User: The target is a DUF3912 domain-containing protein, with this sequence: MLNFDITGQKAYVKDGPHRNQIGIIKRDSAENSAKYVIVIDGMDIDIELKDIVLIDVDVRQFHDWCEEQGYL

The starting design is an 84-residue minibinder: SMVEELLELLRRVAVNLERIARREGRNMPSTLTIEIRGGIIYIIFRVRDKVIDESFLDDERAEYHIINIFFRVLEAFGVKLLPQ

Modelled complex:
Amino acid sequence: MLNFDITGQKAYVKDGPHRNQIGIIKRDSAENSAKYVIVIDGMDIDIELKDIVLIDVDVRQFHDWCEEQGYL
Amino acid sequence: SMVEELLELLRRVAVNLERIARREGRNMPSTLTIEIRGGIIYIIFRVRDKVIDESFLDDERAEYHIINIFFRVLEAFGVKLLPQ
Repeated sequence: MLNFDITGQKAYVKDGPHRNQIGIIKRDSAENSAKYVIVIDGMDIDIELKDIVLIDVDVRQFHDWCEEQGYL
Repeated sequence: SMVEELLELLRRVAVNLERIARREGRNMPSTLTIEIRGGIIYIIFRVRDKVIDESFLDDERAEYHIINIFFRVLEAFGVKLLPQ
């Protein structure tokens, strides 16, 4: 299974009514959803990756994961 | 620099994801263009009907933007970013 799980990652919203607000990524609870939710001040807000910026990603861990997957 | 290392990593990953897709019988030709002009990073990535077109300052936040583009490229090649 070739998955990198971003659940729990901090992110901010790039645009719209929540612009520059920071939250935590969690999985949308819908069974067939490939979409994400960002939790801001206890509110679950539907988002797509294009609308957010992940912050504080461990670059070394990400690099090592890519290497393990054969993407390097 | 960290930014330049990440941009080079992005190039390598995009090439290898296309190679992996082809090995799996999926023909997914892609293009990645990275340009730095006047202190701004421009990144354009295309595969099938997906386009990533981003620009941002080459400043202390650039690594966040580049890493986000990594995840969008992975998703464009069909890599799942959630536990299955």

Where do they meet?

Advisor: The binder's second helix lies against a largely hydrophobic target surface that includes Phe4, Ile6, Leu54, Val57 and Phe62. Its first helix covers target Tyr71 and Leu72, and its C-terminal loop runs beside the target's N-terminal segment. All structures and binding outcomes here are computational estimates, with nothing measured.

User: What happens with L74M/P83S in the binder?

Advisor: This mutant scores level with the start, which remains the reference, the best design so far. In the second helix, Met74 touches target Phe62, Trp65 and Tyr71 just as leucine does. In the terminal loop, Ser83 hydrogen bonds to target Asp5, where proline only packs, for no net gain.

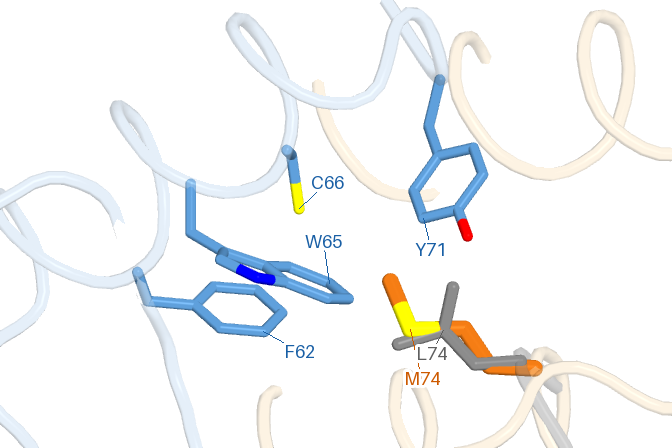
L74M beside target Phe62, Trp65 and Tyr71, with the old side chain gray, the new one orange and target residues blue. Dashes in these pictures mark polar contacts in a single prediction; some don't hold up in repeat predictions, and the text doesn't count them.

User: And N16A, in the first helix?

Advisor: It is predicted to be neutral. Alanine gives up the hydrogen bond from binder Asn16 to the backbone of target Tyr71 but still rests against that residue, so the bond appears dispensable.

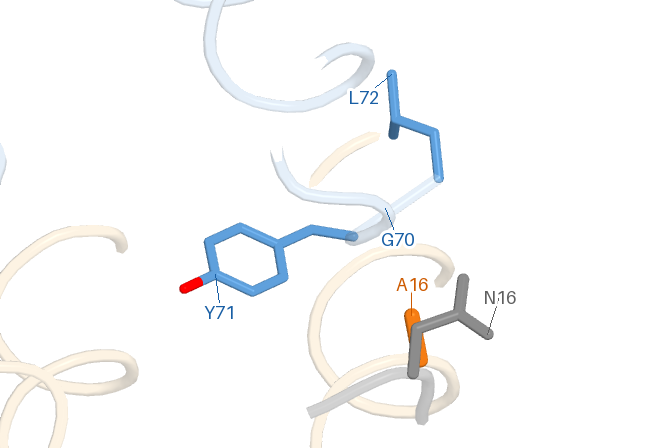
N16A with target Gly70, Tyr71 and Leu72.

User: How does F71Q fare?

Advisor: It ranks worse than the reference. Binder Phe71 reaches from the second helix into a cluster of target Phe4, Ile6, Leu54 and Phe62. The mutant has no reliably placed complex to inspect, but a polar amide is probably a poor substitute for an aromatic ring among such nonpolar neighbours.

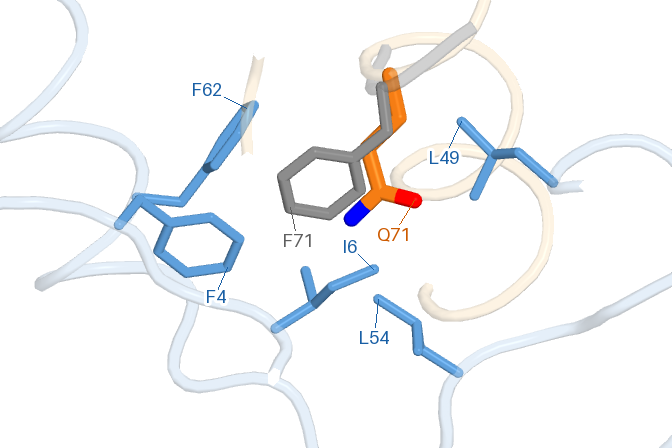
F71Q among target Phe4, Ile6, Leu49, Leu54 and Phe62.

User: What about I67A, a turn earlier?

Advisor: That scores below the reference. Binder Ile67 sits against target Val57, and with alanine the binding arrangement becomes uncertain. A lone methyl group is likely too short to maintain this hydrophobic contact.

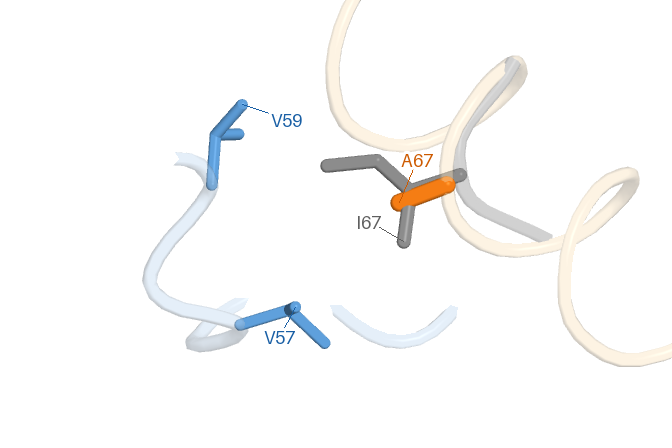
I67A near target Val57 and Val59.

User: What does Y64D do?

Advisor: It is predicted to be beneficial, and the mutant becomes the reference. Early in the second helix, binder Tyr64 touches target Ile55 and hydrogen bonds to Asp56, whereas aspartate keeps only the Ile55 contact. Binder Asn68 loses its bond to the backbone of target Ile52 and settles against Leu54, while binder Glu75 reaches target Leu49. Removing the bulky ring may let the helix seat itself more comfortably.

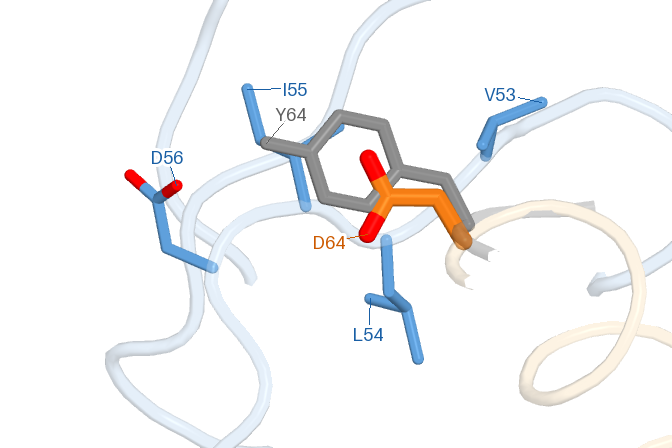
Y64D alongside target Val53, Leu54, Ile55 and Asp56.

User: With Asp64 in place, how does L17V/F71I compare?

Advisor: The pair ranks worse. In the first helix, Val17 preserves leucine's contact with target Tyr71. Binder Ile71 still meets target Phe4 and Phe62 but no longer reaches Ile6 or Leu54. An underfilled pocket would agree with the F71Q result, although these two mutations are not separated.

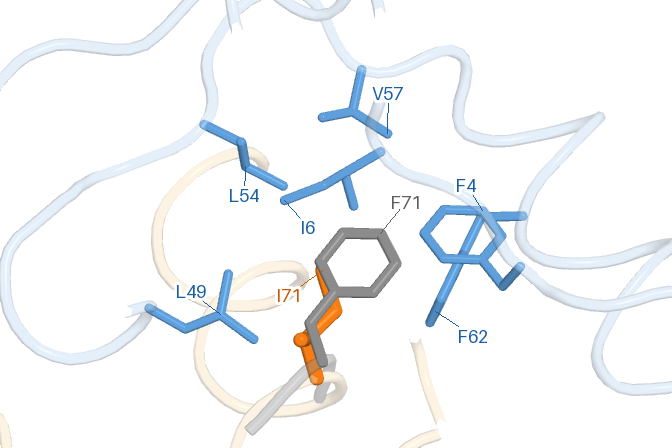
F71I with target Phe4, Ile6, Leu54 and Phe62.

User: What is the effect of reversing a charge with R72E?

Advisor: The mutation is predicted to be deleterious. Binder Arg72, in the second helix, lies near the like charge of target Lys14 and leans on Leu49 and Lys50. Glutamate removes that apparent repulsion and keeps the packing, so the contacts do not explain the drop.

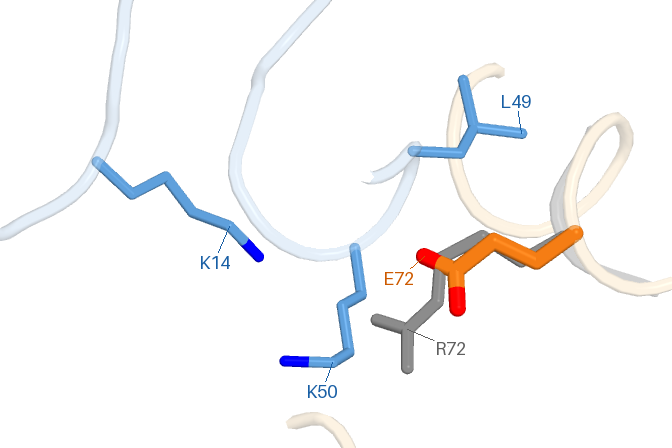
R72E near target Lys14, Leu49 and Lys50.

User: And V79W, in the terminal loop?

Advisor: This mutant scores below the reference. Binder Val79 only grazes target Trp65 and Tyr71, while tryptophan contacts target Met1 and hydrogen bonds to Tyr71. Binder Met2 and Leu6 also pick up target Val59. The added contacts bring no advantage, perhaps because the loop has trouble accommodating so large a ring.

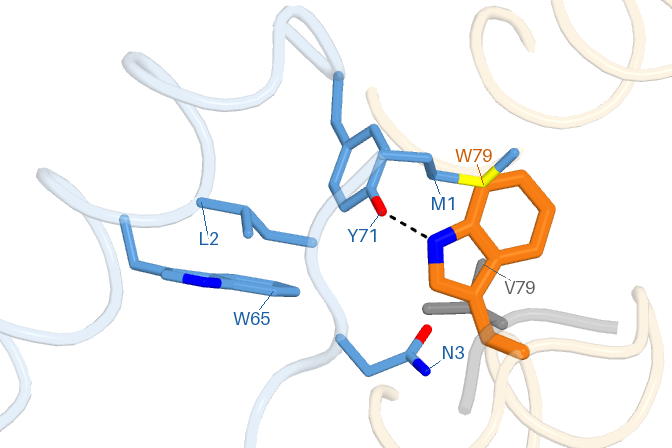
V79W with target Met1, Leu2, Asn3, Trp65 and Tyr71.

User: Where does N68T rank?

Advisor: Far better, making it the new reference, with Asp64 carried along. In the middle of the second helix, binder Asn68 touches target Val53 and Leu54 and hydrogen bonds to the Leu54 backbone. Threonine keeps that bond and the Val53 contact. No new contact accounts for so large a gain. Possibly its compact shape fits better, offering a hydroxyl to the backbone and a methyl to the nonpolar surroundings.

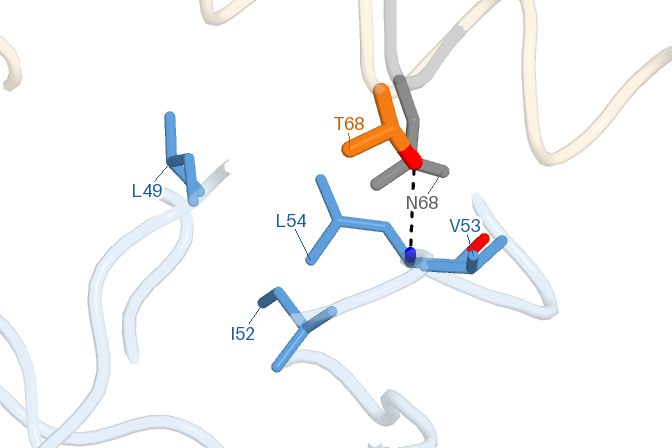
N68T beside target Leu49, Ile52, Val53 and Leu54.

User: Does P83Q change anything?

Advisor: The ranking is about the same. Binder Pro83 only brushes target Arg27 in this reference, whereas glutamine lies against target Asp5 and bonds to it through its own backbone. Elsewhere, binder Asn16 loses a hydrogen bond to the backbone of target Leu72. As with serine, engaging Asp5 yields no evident net benefit.

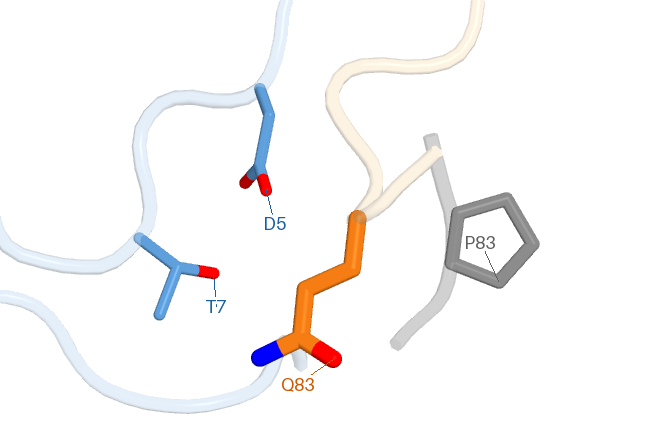
P83Q with target Asp5 and Thr7, the old binder superimposed on the new pose.

User: How about L17I/T68I?

Advisor: It scores far below the reference. Binder Ile17 retains the contact with target Tyr71. Binder Ile68 spreads over target Leu49, Ile52, Val53 and Leu54, but the hydrogen bond to the Leu54 backbone is gone. Binder His65 also loses its bond to target Tyr12, while binder Arg61 and Leu82 gain contacts with target Tyr12 and Thr7, respectively. Covering a polar backbone group without giving it a partner is a plausible cause, though L17I may contribute.

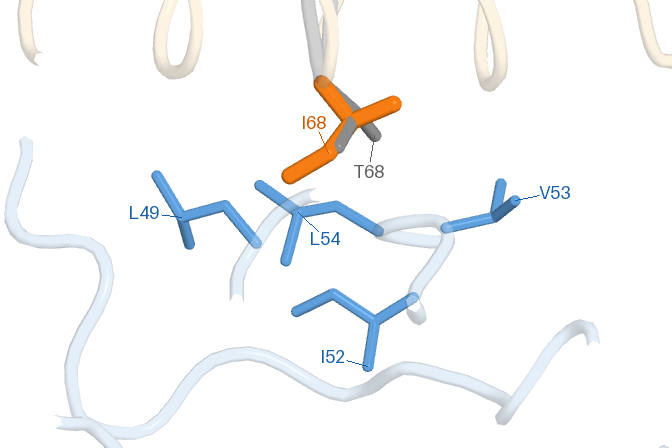
T68I beside target Leu49, Ile52, Val53 and Leu54.

User: What does L74M do on its own?

Advisor: It is predicted to be neutral. Leucine and methionine both rest on target Trp65 and Tyr71 here, suggesting that this aromatic surface accepts either medium-sized hydrophobic side chain.

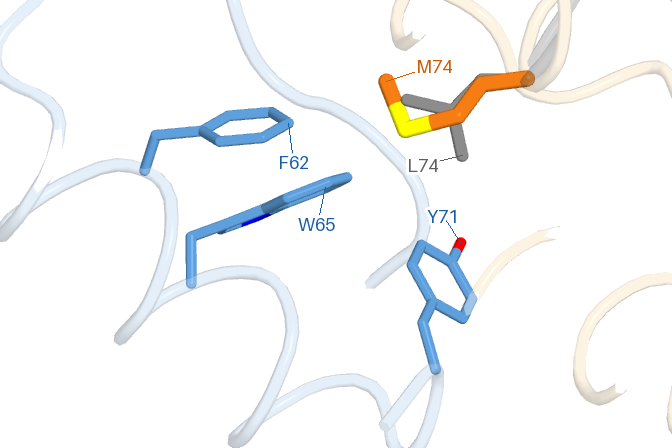
L74M with target Phe62, Trp65 and Tyr71.

User: And R61A, near the beginning of the second helix?

Advisor: It ranks alongside the reference. Binder Arg61 makes only glancing contact with target Tyr12, and alanine has no lasting partner. Binder Leu74 gains target Phe62, and binder Leu81 forms a backbone hydrogen bond with target Ile6. Meanwhile, binder His65 and Glu75 lose their respective links to target Tyr12 and Leu49, so the shifts may cancel.

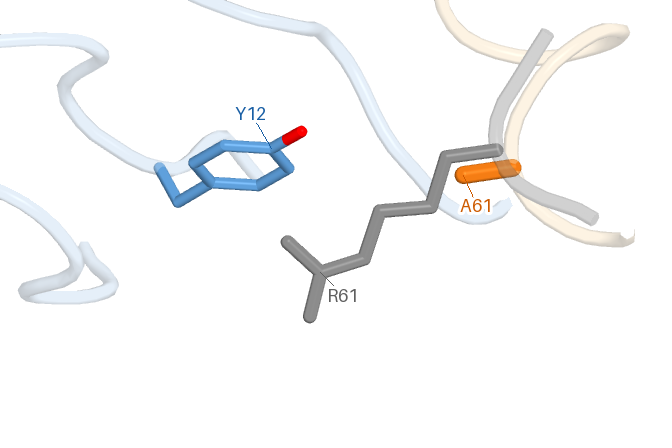
R61A next to target Tyr12.

User: How does I20T score?

Advisor: About level with the reference. In the first helix, binder Ile20 lies against target Tyr71, which the smaller, more polar threonine hardly reaches. Binder Leu81 also slips off target Tyr36. Neither contact seems essential.

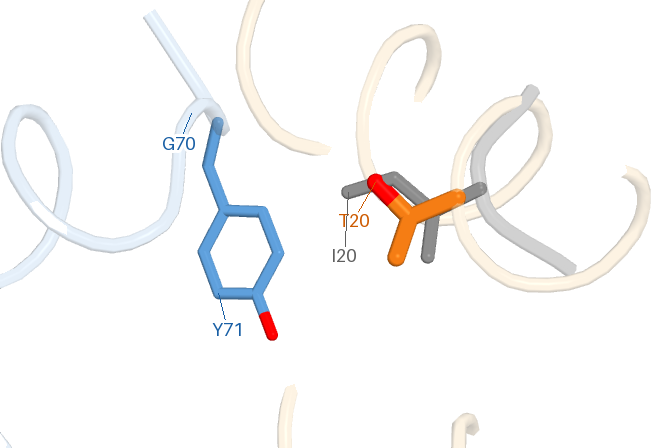
I20T near target Gly70 and Tyr71.

User: What about Q84R, at the binder's C-terminus?

Advisor: The prediction is neutral. Glutamine skims target Asp5, and arginine finds no stable contact despite carrying the opposite charge to that aspartate. The chain end may be too mobile to hold a salt bridge.

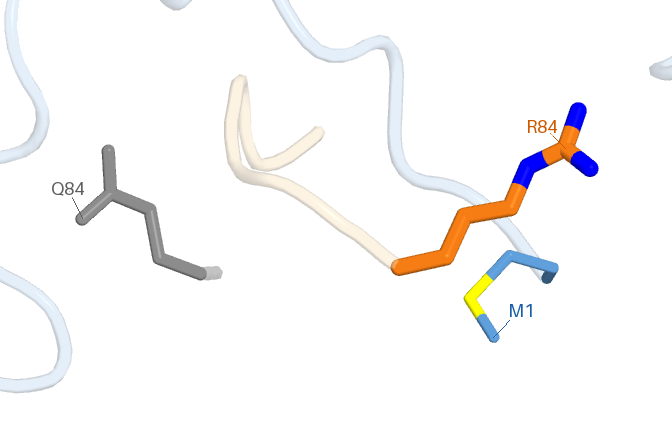
Q84R with target Met1, the old binder overlaid on the new pose.

User: What comes of N16I/I20F?

Advisor: The mutant ranks neither better nor worse. Binder Ile16 stays against target Tyr71 but cannot make asparagine's hydrogen bonds to the Tyr71 and Leu72 backbone, and binder Phe20 scarcely meets target Gln69 and Tyr71. Binder Met2 gains target Val59, and binder Leu6 and Leu9 gain target Phe62. Leu9 leaves target His63, however, and binder His65 loses its bond to target Tyr12. Extra hydrophobicity on this helix seems merely to redistribute contacts.

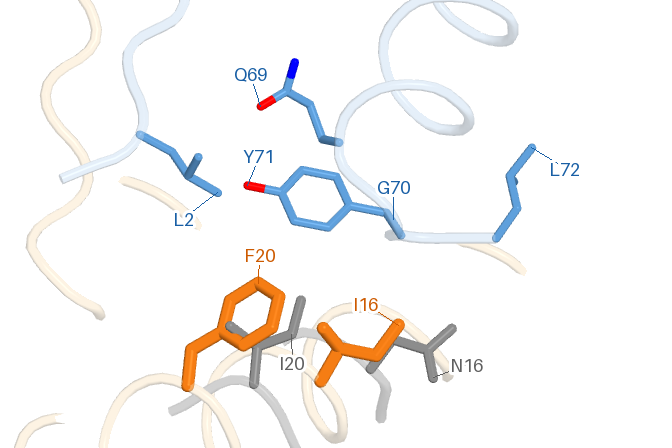
N16I/I20F with target Gln69, Gly70, Tyr71 and Leu72.

User: And L81G/L82V?

Advisor: It scores much like the reference. Glycine gives up the packing of binder Leu81 against target Ile6 and Tyr36, and its backbone bonds to target Arg27 instead. Binder Val82 loses leucine's faint contacts around target Phe4, and binder Glu75 leaves target Leu49. These loop leucines apparently contribute little that cannot be replaced.

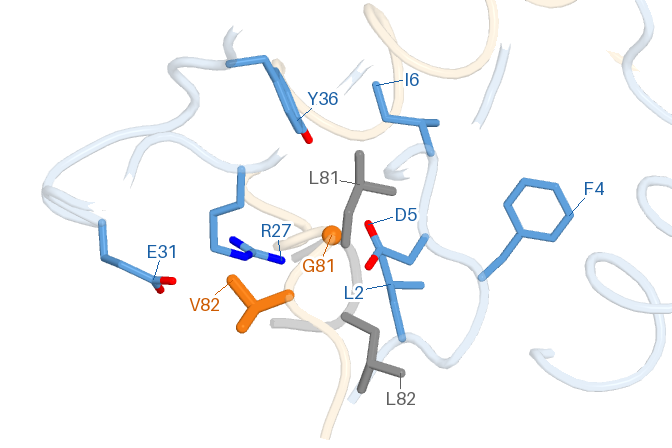
L81G/L82V with target Phe4, Asp5, Ile6, Arg27 and Tyr36.

User: How does R72Q/V79M compare?

Advisor: Together they are predicted to be neutral. Binder Gln72 keeps arginine's contacts with target Leu49 and Lys50 without placing a positive charge near Lys14. Binder Met79 touches target Tyr71 more lightly than valine now does, while binder Met2 and Ile67 gain target Val59 and Phe62, respectively. Taken with R72E, this suggests that the charge near Lys14 is no serious liability.

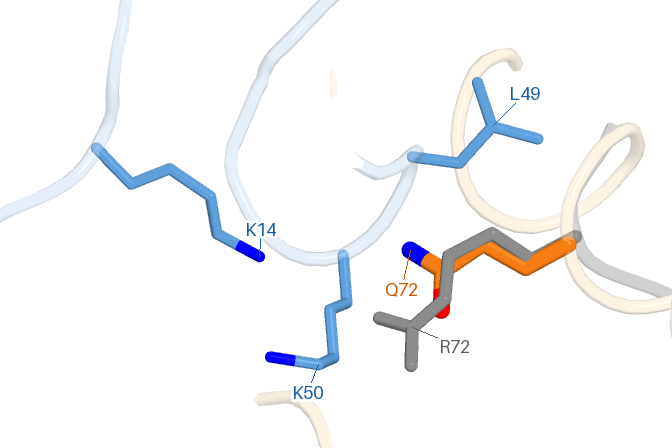
R72Q near target Lys14, Leu49 and Lys50.

User: What happens with E63R/F70I?

Advisor: This mutant ranks better and becomes the reference. Both positions are in the second helix. Binder Glu63 has no consistent target contact, but the longer arginine donates a hydrogen bond to the backbone of target Val57. Binder Ile70 meets target Phe62, as phenylalanine does. In the first helix, Leu9 moves from target His63 to Phe62, and binder Arg12 and Asn16 settle against target Leu72, though Asn16 loses its bond to that backbone. The new hydrogen bond, repacking around a smaller side chain, or both could be responsible.

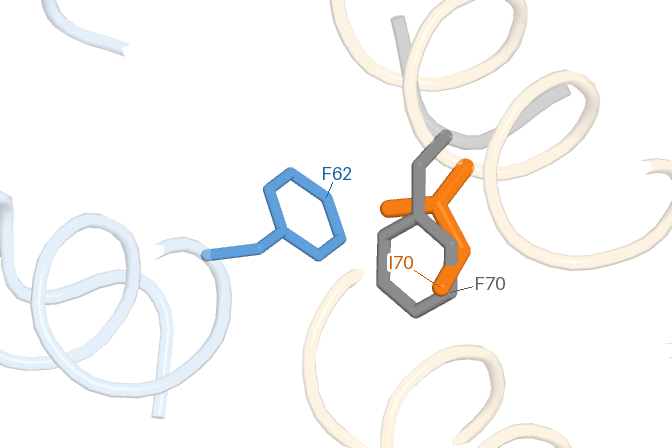
F70I beside target Phe62.

User: Which design is best overall?

Advisor: The one carrying E63R/Y64D/N68T/F70I, which scores far above the start and has a confidently predicted interface: SMVEELLELLRRVAVNLERIARREGRNMPSTLTIEIRGGIIYIIFRVRDKVIDESFLDDERARDHIITIIFRVLEAFGVKLLPQ

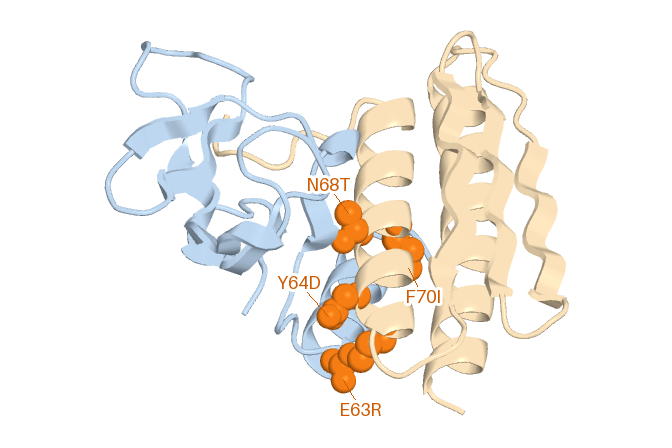
The whole final complex, with the target pale blue, the binder pale orange and side chains that differ from the start as orange spheres.

User: So what does this target want from a binder?

Advisor: The predictions favor a hydrophobic helix face with well-placed polar groups that meet the target's backbone. Binder Phe71 supplies an aromatic ring for the pocket around target Ile6, Leu54 and Phe62, and binder Ile67 provides nonpolar bulk against target Val57. At binder position 68, the preference is for compact threonine, bonding to the backbone of target Leu54. Aspartate is favored over tyrosine at binder position 64, and Arg63 with Ile70 is favored as a pair.

Around that core, leucine or methionine suits binder position 74, while positions 16, 20, 61 and 81 to 84 tolerate the substitutions tried. The predictions argue against shrinking binder Ile67, making position 71 polar, or putting glutamate at 72 or tryptophan at 79. Isoleucine at 68 or 71 also looks unfavorable, though each appears only alongside a mutation at 17. Fit in the core seems to matter more than additional contacts at the rim.